Working through replacements in a minibinder against an archaeal HEPN domain

The chemical problem at this site is that greasy and charged groups share one small surface. On this HEPN domain-containing protein from the DPANN group, tyrosines, a methionine and a leucine lie among arginines and aspartates, across helices and a loop. A binder has to cover the nonpolar parts without stranding a charge. Nothing here rests on binding measurements; every structure and effect is a prediction.

Target sequence: MEKKYLNELKFAEEFLEAAKRNLESSLRTSANRLYFAVEKAVISYFYFKNIKIPKNHQKLWELSAEHLGEECYQLLRRLYDLRMQADYGLTSVFTDLNQEILKENLAKAEFFINKVKENELDSARGKRMKEESKAE

Starting binder, 67 residues: NEEVLRELRRQGERIRRQARRNGWPKGKIRRELVKLFDEAEQAVEGDPEMEERKLELARRITREVLQ

A model of the two together, with the target as the first chain:
């Protein structure tokens, strides 16, 4: 129960499902949930790797580029822009919020979250197998 | 908690006046509003009623500033 990374991954998956459920009924809710789904997955990965979590959104994204790659950084920036439009009615920086754009980014987010999950599960499985091979 | 919303409104009005007086480009206005709204989000975190009220006020502020 003390594994923070598993808790954050669970939240990421719950938020992803909420984004899917709301895609056709509320773009605002879907965009909000989708940004936080990916953010939670990044935080899960950082806990898993013992990386300190910055509180600032921009610093979090920059650190994600270093540890998870440029695609992760760009996804966070695009989703954040969509969330800012959804939550606050701000003008877009990249692309105006609409159902097609959100659907496209939802697929990218799902792929990313699944990769994080597989990485964390595979590493845990490999560690258990290594410990078992030490025991005769 | 009412103080968080009052402060949010006050700072939104300050940004509106400064943006108009100084002719801020839309990008700078957006950055200032994002900073303000993130601070408000942290201040009401964990209180669903206040979070909803913050969102409604923030959307109103956005319209007034960007009109």
């Amino acid at each position: 129960m003390e594994k923070k990374y598993l808790n954050e991954l669970k939240f990421a998956e719950e938020f992803l499902e909420a984004a899917k459920r709301n895609l056709e009924s509320s773009l605002r809710t879907s965009a909000n949930r989708l940004y936080f789904a990916v953010e939670k997955a990044v935080i899960s990965y950082f806990y898993f790797k013992n990386i300190k979590i910055p509180k600032n959104h921009q610093k979090l994204w920059e650190l994600s580029a270093e540890h998870l790659g440029e695609e992760c950084y760009q996804l966070l920036r695009r989703l954040y822009d969509l969330r800012m439009q959804a939550d606050y009615g701000l003008t877009s920086v990249f692309t105006d919020l609409n159902q097609e754009i959100l659907k496209e980014n939802l697929a990218k987010a799902e792929f990313f979250i699944n990769k994080v999950k597989e990485n964390e599960l595979d590493s845990a499985r490999g560690k258990r197998m290594k410990e078992e091979s030490k025991a005769e | 908690n009412e103080e968080v919303l009052r402060e949010l409104r006050r700072q939104g009005e300050r940004i509106r006046r400064q943006a108009r007086r100084n002719g801020w480009p839309k990008g700078k206005i957006r950055r200032e509003l994002v900073k303000l709204f993130d601070e408000a989000e942290q201040a009401v975190e964990g209180d669903p009623e206040m979070e909803e009220r913050k969102l409604e006020l923030a959307r109103r502020i956005t319209r007034e500033v960007l009109q």

The binder meets the target with its second helix, including positions 30 to 41, and its third, including 54 to 66. Replacements are always in the binder. Each mutant is built on and compared with the baseline, the best design so far.

R30→Y replaces an arginine that forms a salt bridge with target D81, hydrogen bonds to the T91 backbone and rests against V93. My guess from the modelling is that it weakens binding greatly. No reliable bound arrangement emerges. Tyrosine lacks the positive charge and flexible reach that probably let arginine serve both polar partners.

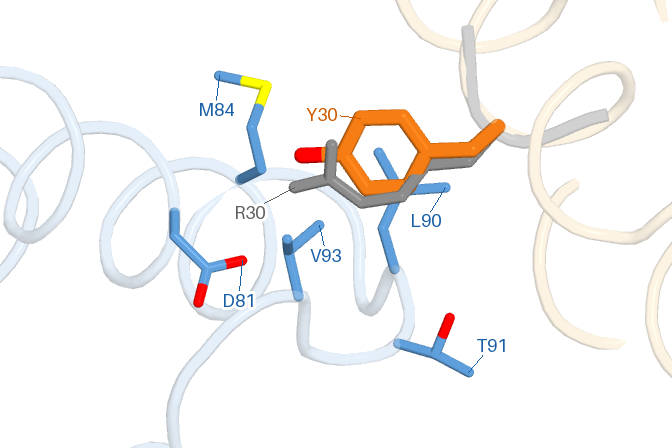
R30→Y near target D81, T91 and V93, with the old side chain gray, the new one orange and target residues blue. Here and below, any dashes link polar atoms that lie close in one sampled model; only those that persist from model to model count as bonds in the text.

L55→R/T62→I changes two third-helix residues. L55 lies against target D87 and Y88, while T62 hydrogen bonds to the Y88 backbone and touches G89 and L90. Checked in silico, the pair looks like a downgrade. R55 keeps D87 contact but sits near the target's positively charged R33, and I62 keeps nonpolar contact without the hydrogen bond. Either repulsion or the missing hydroxyl could be responsible.

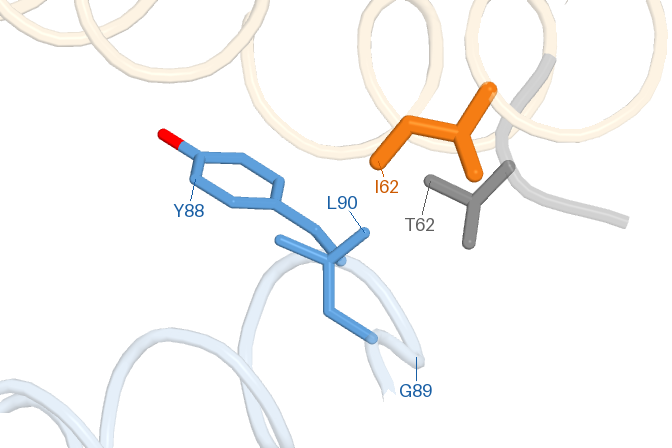
T62→I beside target Y88, G89 and L90.

L33→Y/F37→W/A58→L enlarges the residue touching target L90, at 33, and two touching Y88. The predicted verdict is a severely impaired binder. The mutant has no dependable placement on the target. Crowding around Y88 and L90 is plausible, though I cannot assign it to one replacement.

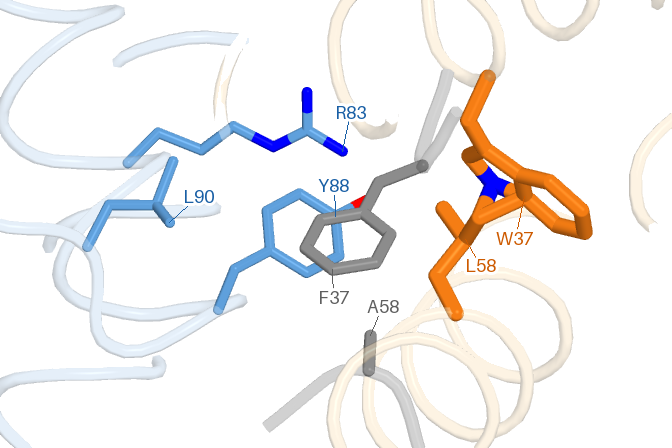
F37→W/A58→L around target R83, Y88 and L90.

D38→S/K54→P/L66→F involves hydrogen bonds from D38 to target Y80 and from K54 to Y88, plus a faint contact between L66 and T91. I expect weaker binding from this one. S38 still bonds to Y80, F66 only brushes L90, and P54 loses steady contact. New contacts elsewhere, including a salt bridge from binder E49 to target R33, do not compensate. Proline is a natural suspect, since it lacks the backbone NH a helix uses.

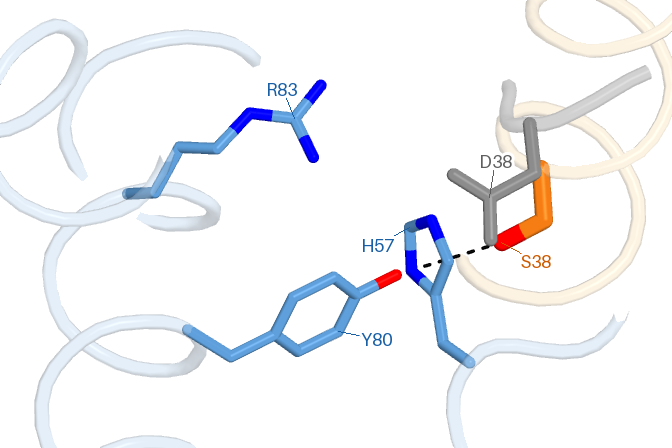
D38→S with target H57, Y80 and R83.

L66→Q on its own changes the leucine that grazes target T91. The computed result looks like an upgrade, and it becomes the baseline. Q66 lightly touches target G89, L90 and T91. Such faint contacts explain little, but a polar amide may suit this exposed edge better than a leucine with little to bury itself against.

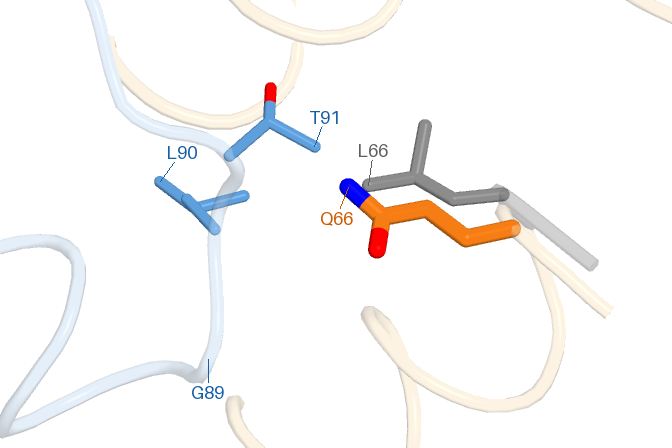
L66→Q next to target G89, L90 and T91.

K54→L removes a lysine that hydrogen bonds to target Y88 but sits near the like charge of R83. The model's verdict is an impaired binder. L54 and binder E41 now lie against Y88, while binder D38 loses its bond to target Y80. In this background, the lost hydrogen bonds apparently outweigh any relief from repulsion.

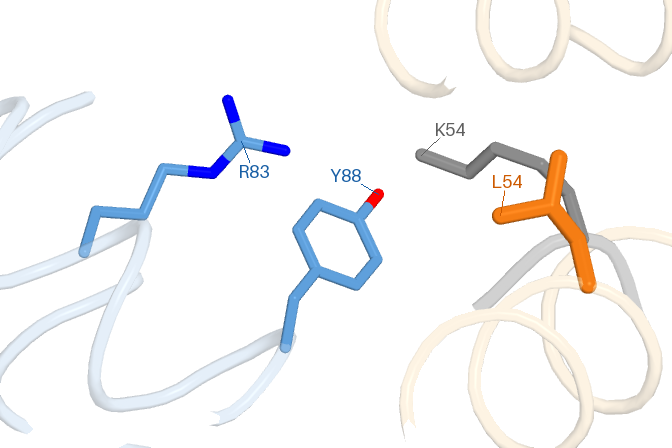
K54→L near target R83 and Y88.

D38→S/V65→L/Q66→L alters the partner of target Y80, a valine with no steady target contact, and the glutamine beside the loop. My prediction is much weaker binding. S38 retains the Y80 bond, L65 stays out of contact, and L66 grazes L90, while binder R30 shifts from target V93 toward L90. Undoing the glutamine replacement probably contributes, but the contacts do not explain so large a drop.

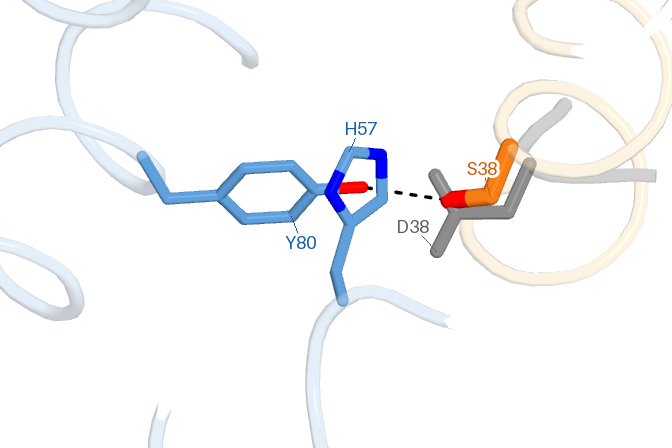
D38→S beside target H57 and Y80.

R30→K/L33→E/R59→Y changes the partners of target D81 and L90, along with R59, which lies on D87 and Y88 and bonds to the D87 backbone despite nearby target R28. In silico, this is a major downgrade. No convincing complex forms. Lysine keeps the charge but offers fewer hydrogen-bonding directions than arginine, and glutamate is a poor neighbour for leucine, so there are several possible causes.

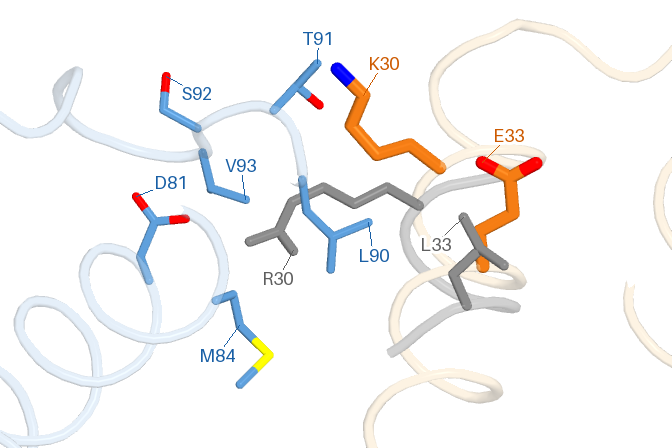
R30→K/L33→E laid onto the baseline's pose, near target D81, L90, T91 and V93.

K26→R/L55→K/A58→G takes in a lysine without steady target contact, the leucine on target D87 and Y88, and the alanine against Y88. The predicted verdict is an improved binder, so all three replacements join the baseline. K55 forms a salt bridge with D87, G58 only skims Y88, and R26 remains off the interface. Binder F37 gains contact with target M84, and K54 settles against Y88. Charge pairing and extra room for the tyrosine may both help, although neither is isolated.

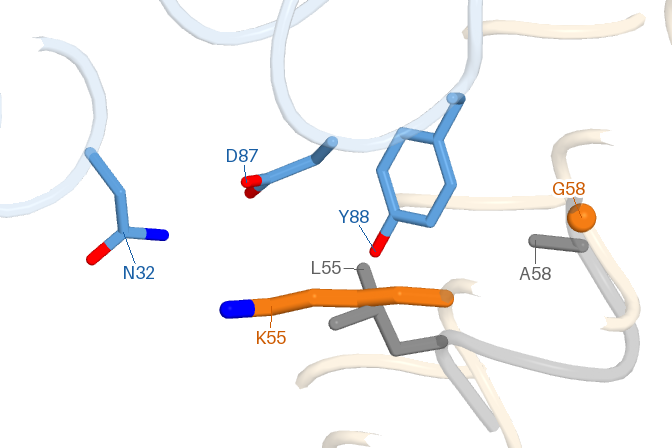
L55→K/A58→G with target N32, D87 and Y88.

V34→Y/K55→E replaces the valine on target Y80 and M84 and reverses the charge paired with D87. My guess, going by the calculation, is that binding weakens. Y34 extends to target L90, but binder R30 loses its D81 salt bridge and L33 loses L90. E55 faces the like charge of D87. The larger ring may displace useful neighbours while the glutamate adds repulsion.

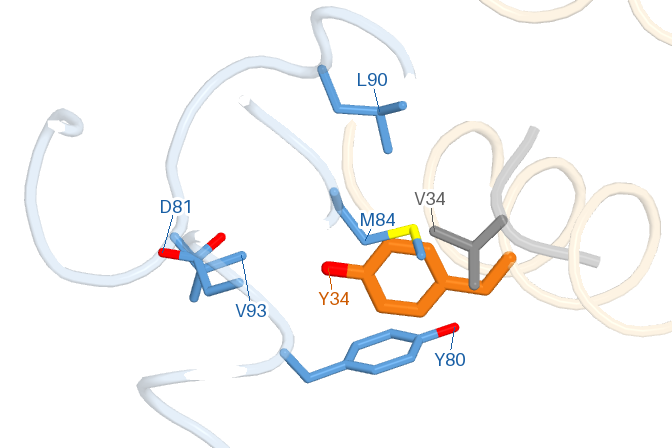
V34→Y among target Y80, D81, M84, L90 and V93.

R30→E/D38→R/K55→R changes the residues paired with target D81, Y80 and D87, respectively. Run through the model, it looks like a steep downgrade. The binder finds no trustworthy position. Putting an acid where arginine met D81 is the most obvious chemical conflict, though the longer side chain at 38 could matter too.

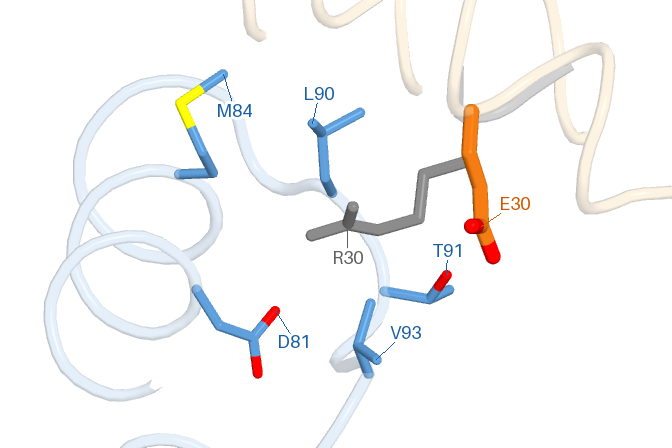
R30→E laid onto the baseline's pose, near target D81, T91 and V93.

L33→R/F37→R/D38→G replaces the leucine on target L90, the phenylalanine across M84, Y88 and L90, and the aspartate bonded to Y80. The computed verdict is a heavily impaired binder. Its placement is too uncertain to read contacts from. Burying charges against this nonpolar patch would be costly, and glycine may also loosen the helix.

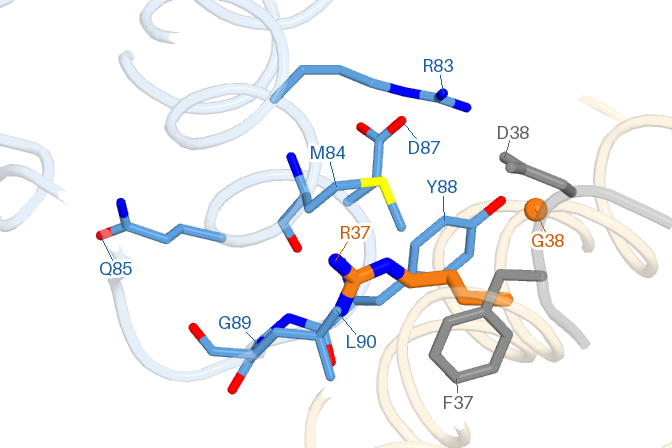
F37→R/D38→G laid onto the baseline's pose, around target M84, Y88 and L90.

D38→S/E41→D/R59→Q covers the bond to target Y80, the salt bridge from E41 to R83, and the arginine lying by R28, D87 and Y88. I expect binding to stay about the same, so the baseline stands. S38 keeps its bond, D41 keeps the bridge and adds a bond to Y88, and Q59 bonds to the backbone of A86, D87 and G89. Binder V34 loses target M84. These polar replacements seem to preserve their predecessors' roles, and the added hydrogen bonds bring no net gain.

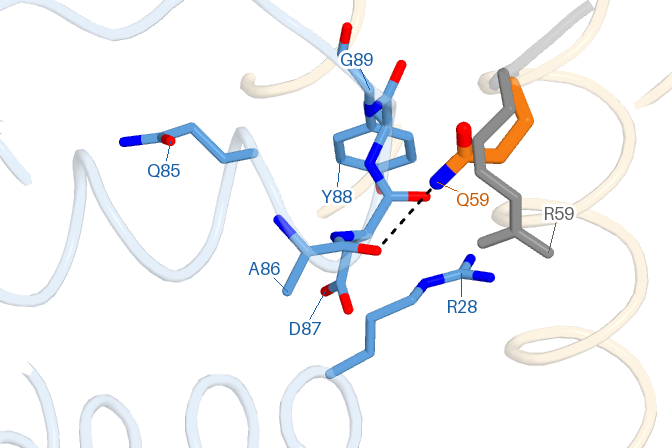
R59→Q beside target R28, A86, D87, Y88 and G89.

D38→A/R59→Y/Q66→S changes the polar residues at target Y80, the D87 backbone and the loop's edge. The in silico check suggests a large downgrade. The binder shifts, A38 and S66 have no steady contact, and Y59 just grazes D87 and Y88. The salt bridge from binder K55 also goes. Losing polar contacts on both helices probably leaves the binder poorly located.

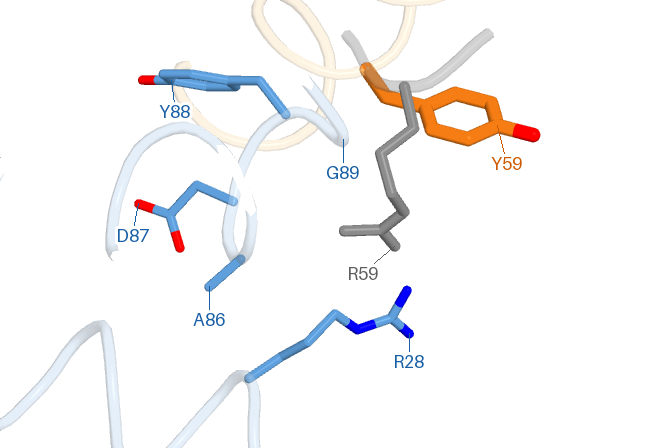
R59→Y near target R28, D87 and Y88.

E41→F/K54→L replaces the glutamate bridged to target R83 and the lysine that bonds to Y88 near that same arginine. The verdict is a predicted improvement, and both replacements enter the baseline. F41 lies against target F36 and L54 lightly touches Y88, while the salt bridges from 41 and 55 disappear. Since K54→L alone fared worse earlier, the aromatic contact is a likely contributor. The replacements may also depend on each other, as they remove opposite charges together, or on the intervening changes at 55 and 58.

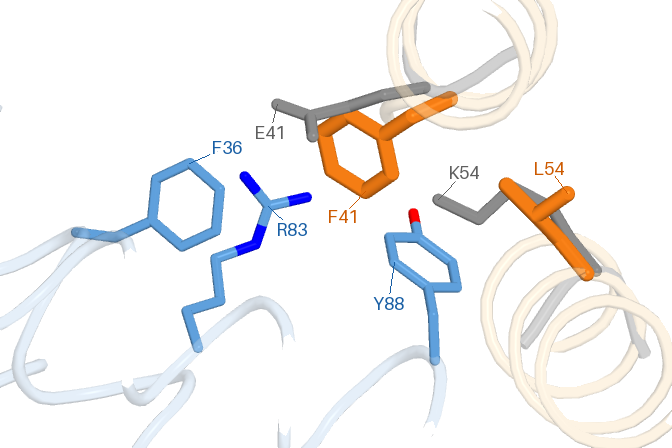
E41→F/K54→L with target F36, R83 and Y88.

F41→V/K55→E/R59→K alters the ring on target F36, the lysine against D87 and the arginine bonded to the D87 backbone. My guess from the prediction is that binding suffers badly. No credible bound structure results. Valine is probably too short to reach F36, and an acid beside D87 again looks unsuitable, but their effects cannot be separated from that of K59.

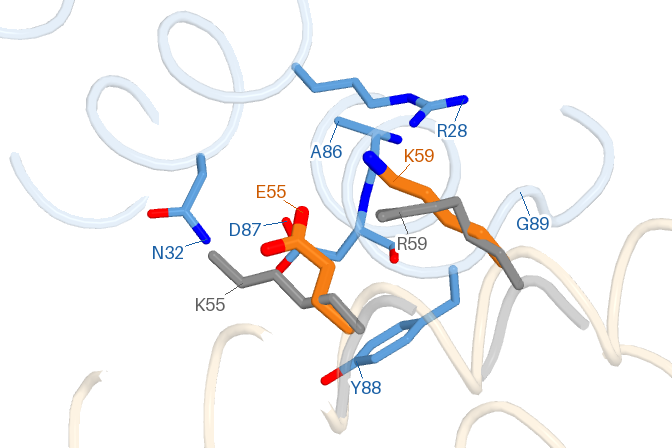
R59→K/K55→E laid onto the baseline's pose, near target R28, D87 and Y88.

N1→M/R30→Y/F41→E changes a terminal residue without steady target contact, the arginine at target D81 and T91, and the phenylalanine on F36. Checked computationally, it looks like a big downgrade. M1 stays clear of the target. Y30 hydrogen bonds to D81 and touches L90, while E41 regains R83 and bonds to Y88 but sits near negative D87. These contacts seem to be poor substitutes for the arginine's network and the aromatic pairing.

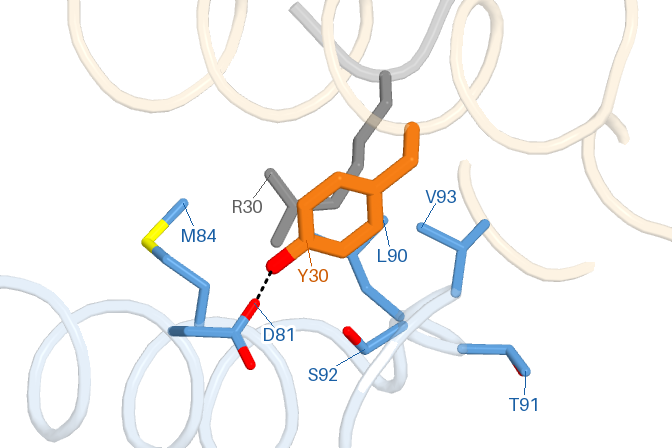
R30→Y beside target D81, L90, T91 and V93.

The best design overall carries K26→R/E41→F/K54→L/L55→K/A58→G/L66→Q. It is predicted to bind far better than the starting design, with a confidently modelled interface.

Final sequence: NEEVLRELRRQGERIRRQARRNGWPRGKIRRELVKLFDEAFQAVEGDPEMEERLKELGRRITREVQQ

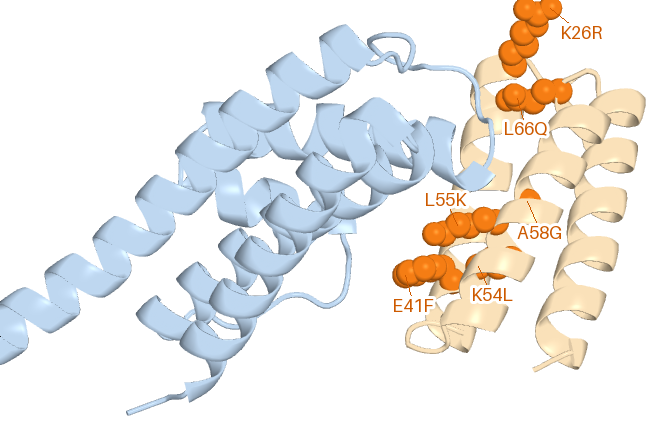
The whole final complex, with the target pale blue, the binder pale orange and side chains that differ from the start as orange spheres.

For this target, the predictions favor arginine at binder position 30, reaching target D81, the T91 backbone and V93. Every mutant that replaced it fared much worse. They also favor a nonpolar core of L33, V34 and F37 over target Y80, M84, Y88 and L90, extended by F41 against target F36, with leucine at 54 only in that company.

Around the core, the models prefer a short hydrogen-bonding side chain at 38 for target Y80, and arginine or glutamine at 59 and threonine at 62 for the backbone around D87 and Y88. Lysine at 55 beside D87, a small residue at 58 and glutamine at 66 complete the preferred surface. Avoid acids facing target D81 or D87, and extra bulk or charge in the core. Most of these preferences come from combined replacements, so they are less certain than the single-replacement results at 30 and 66.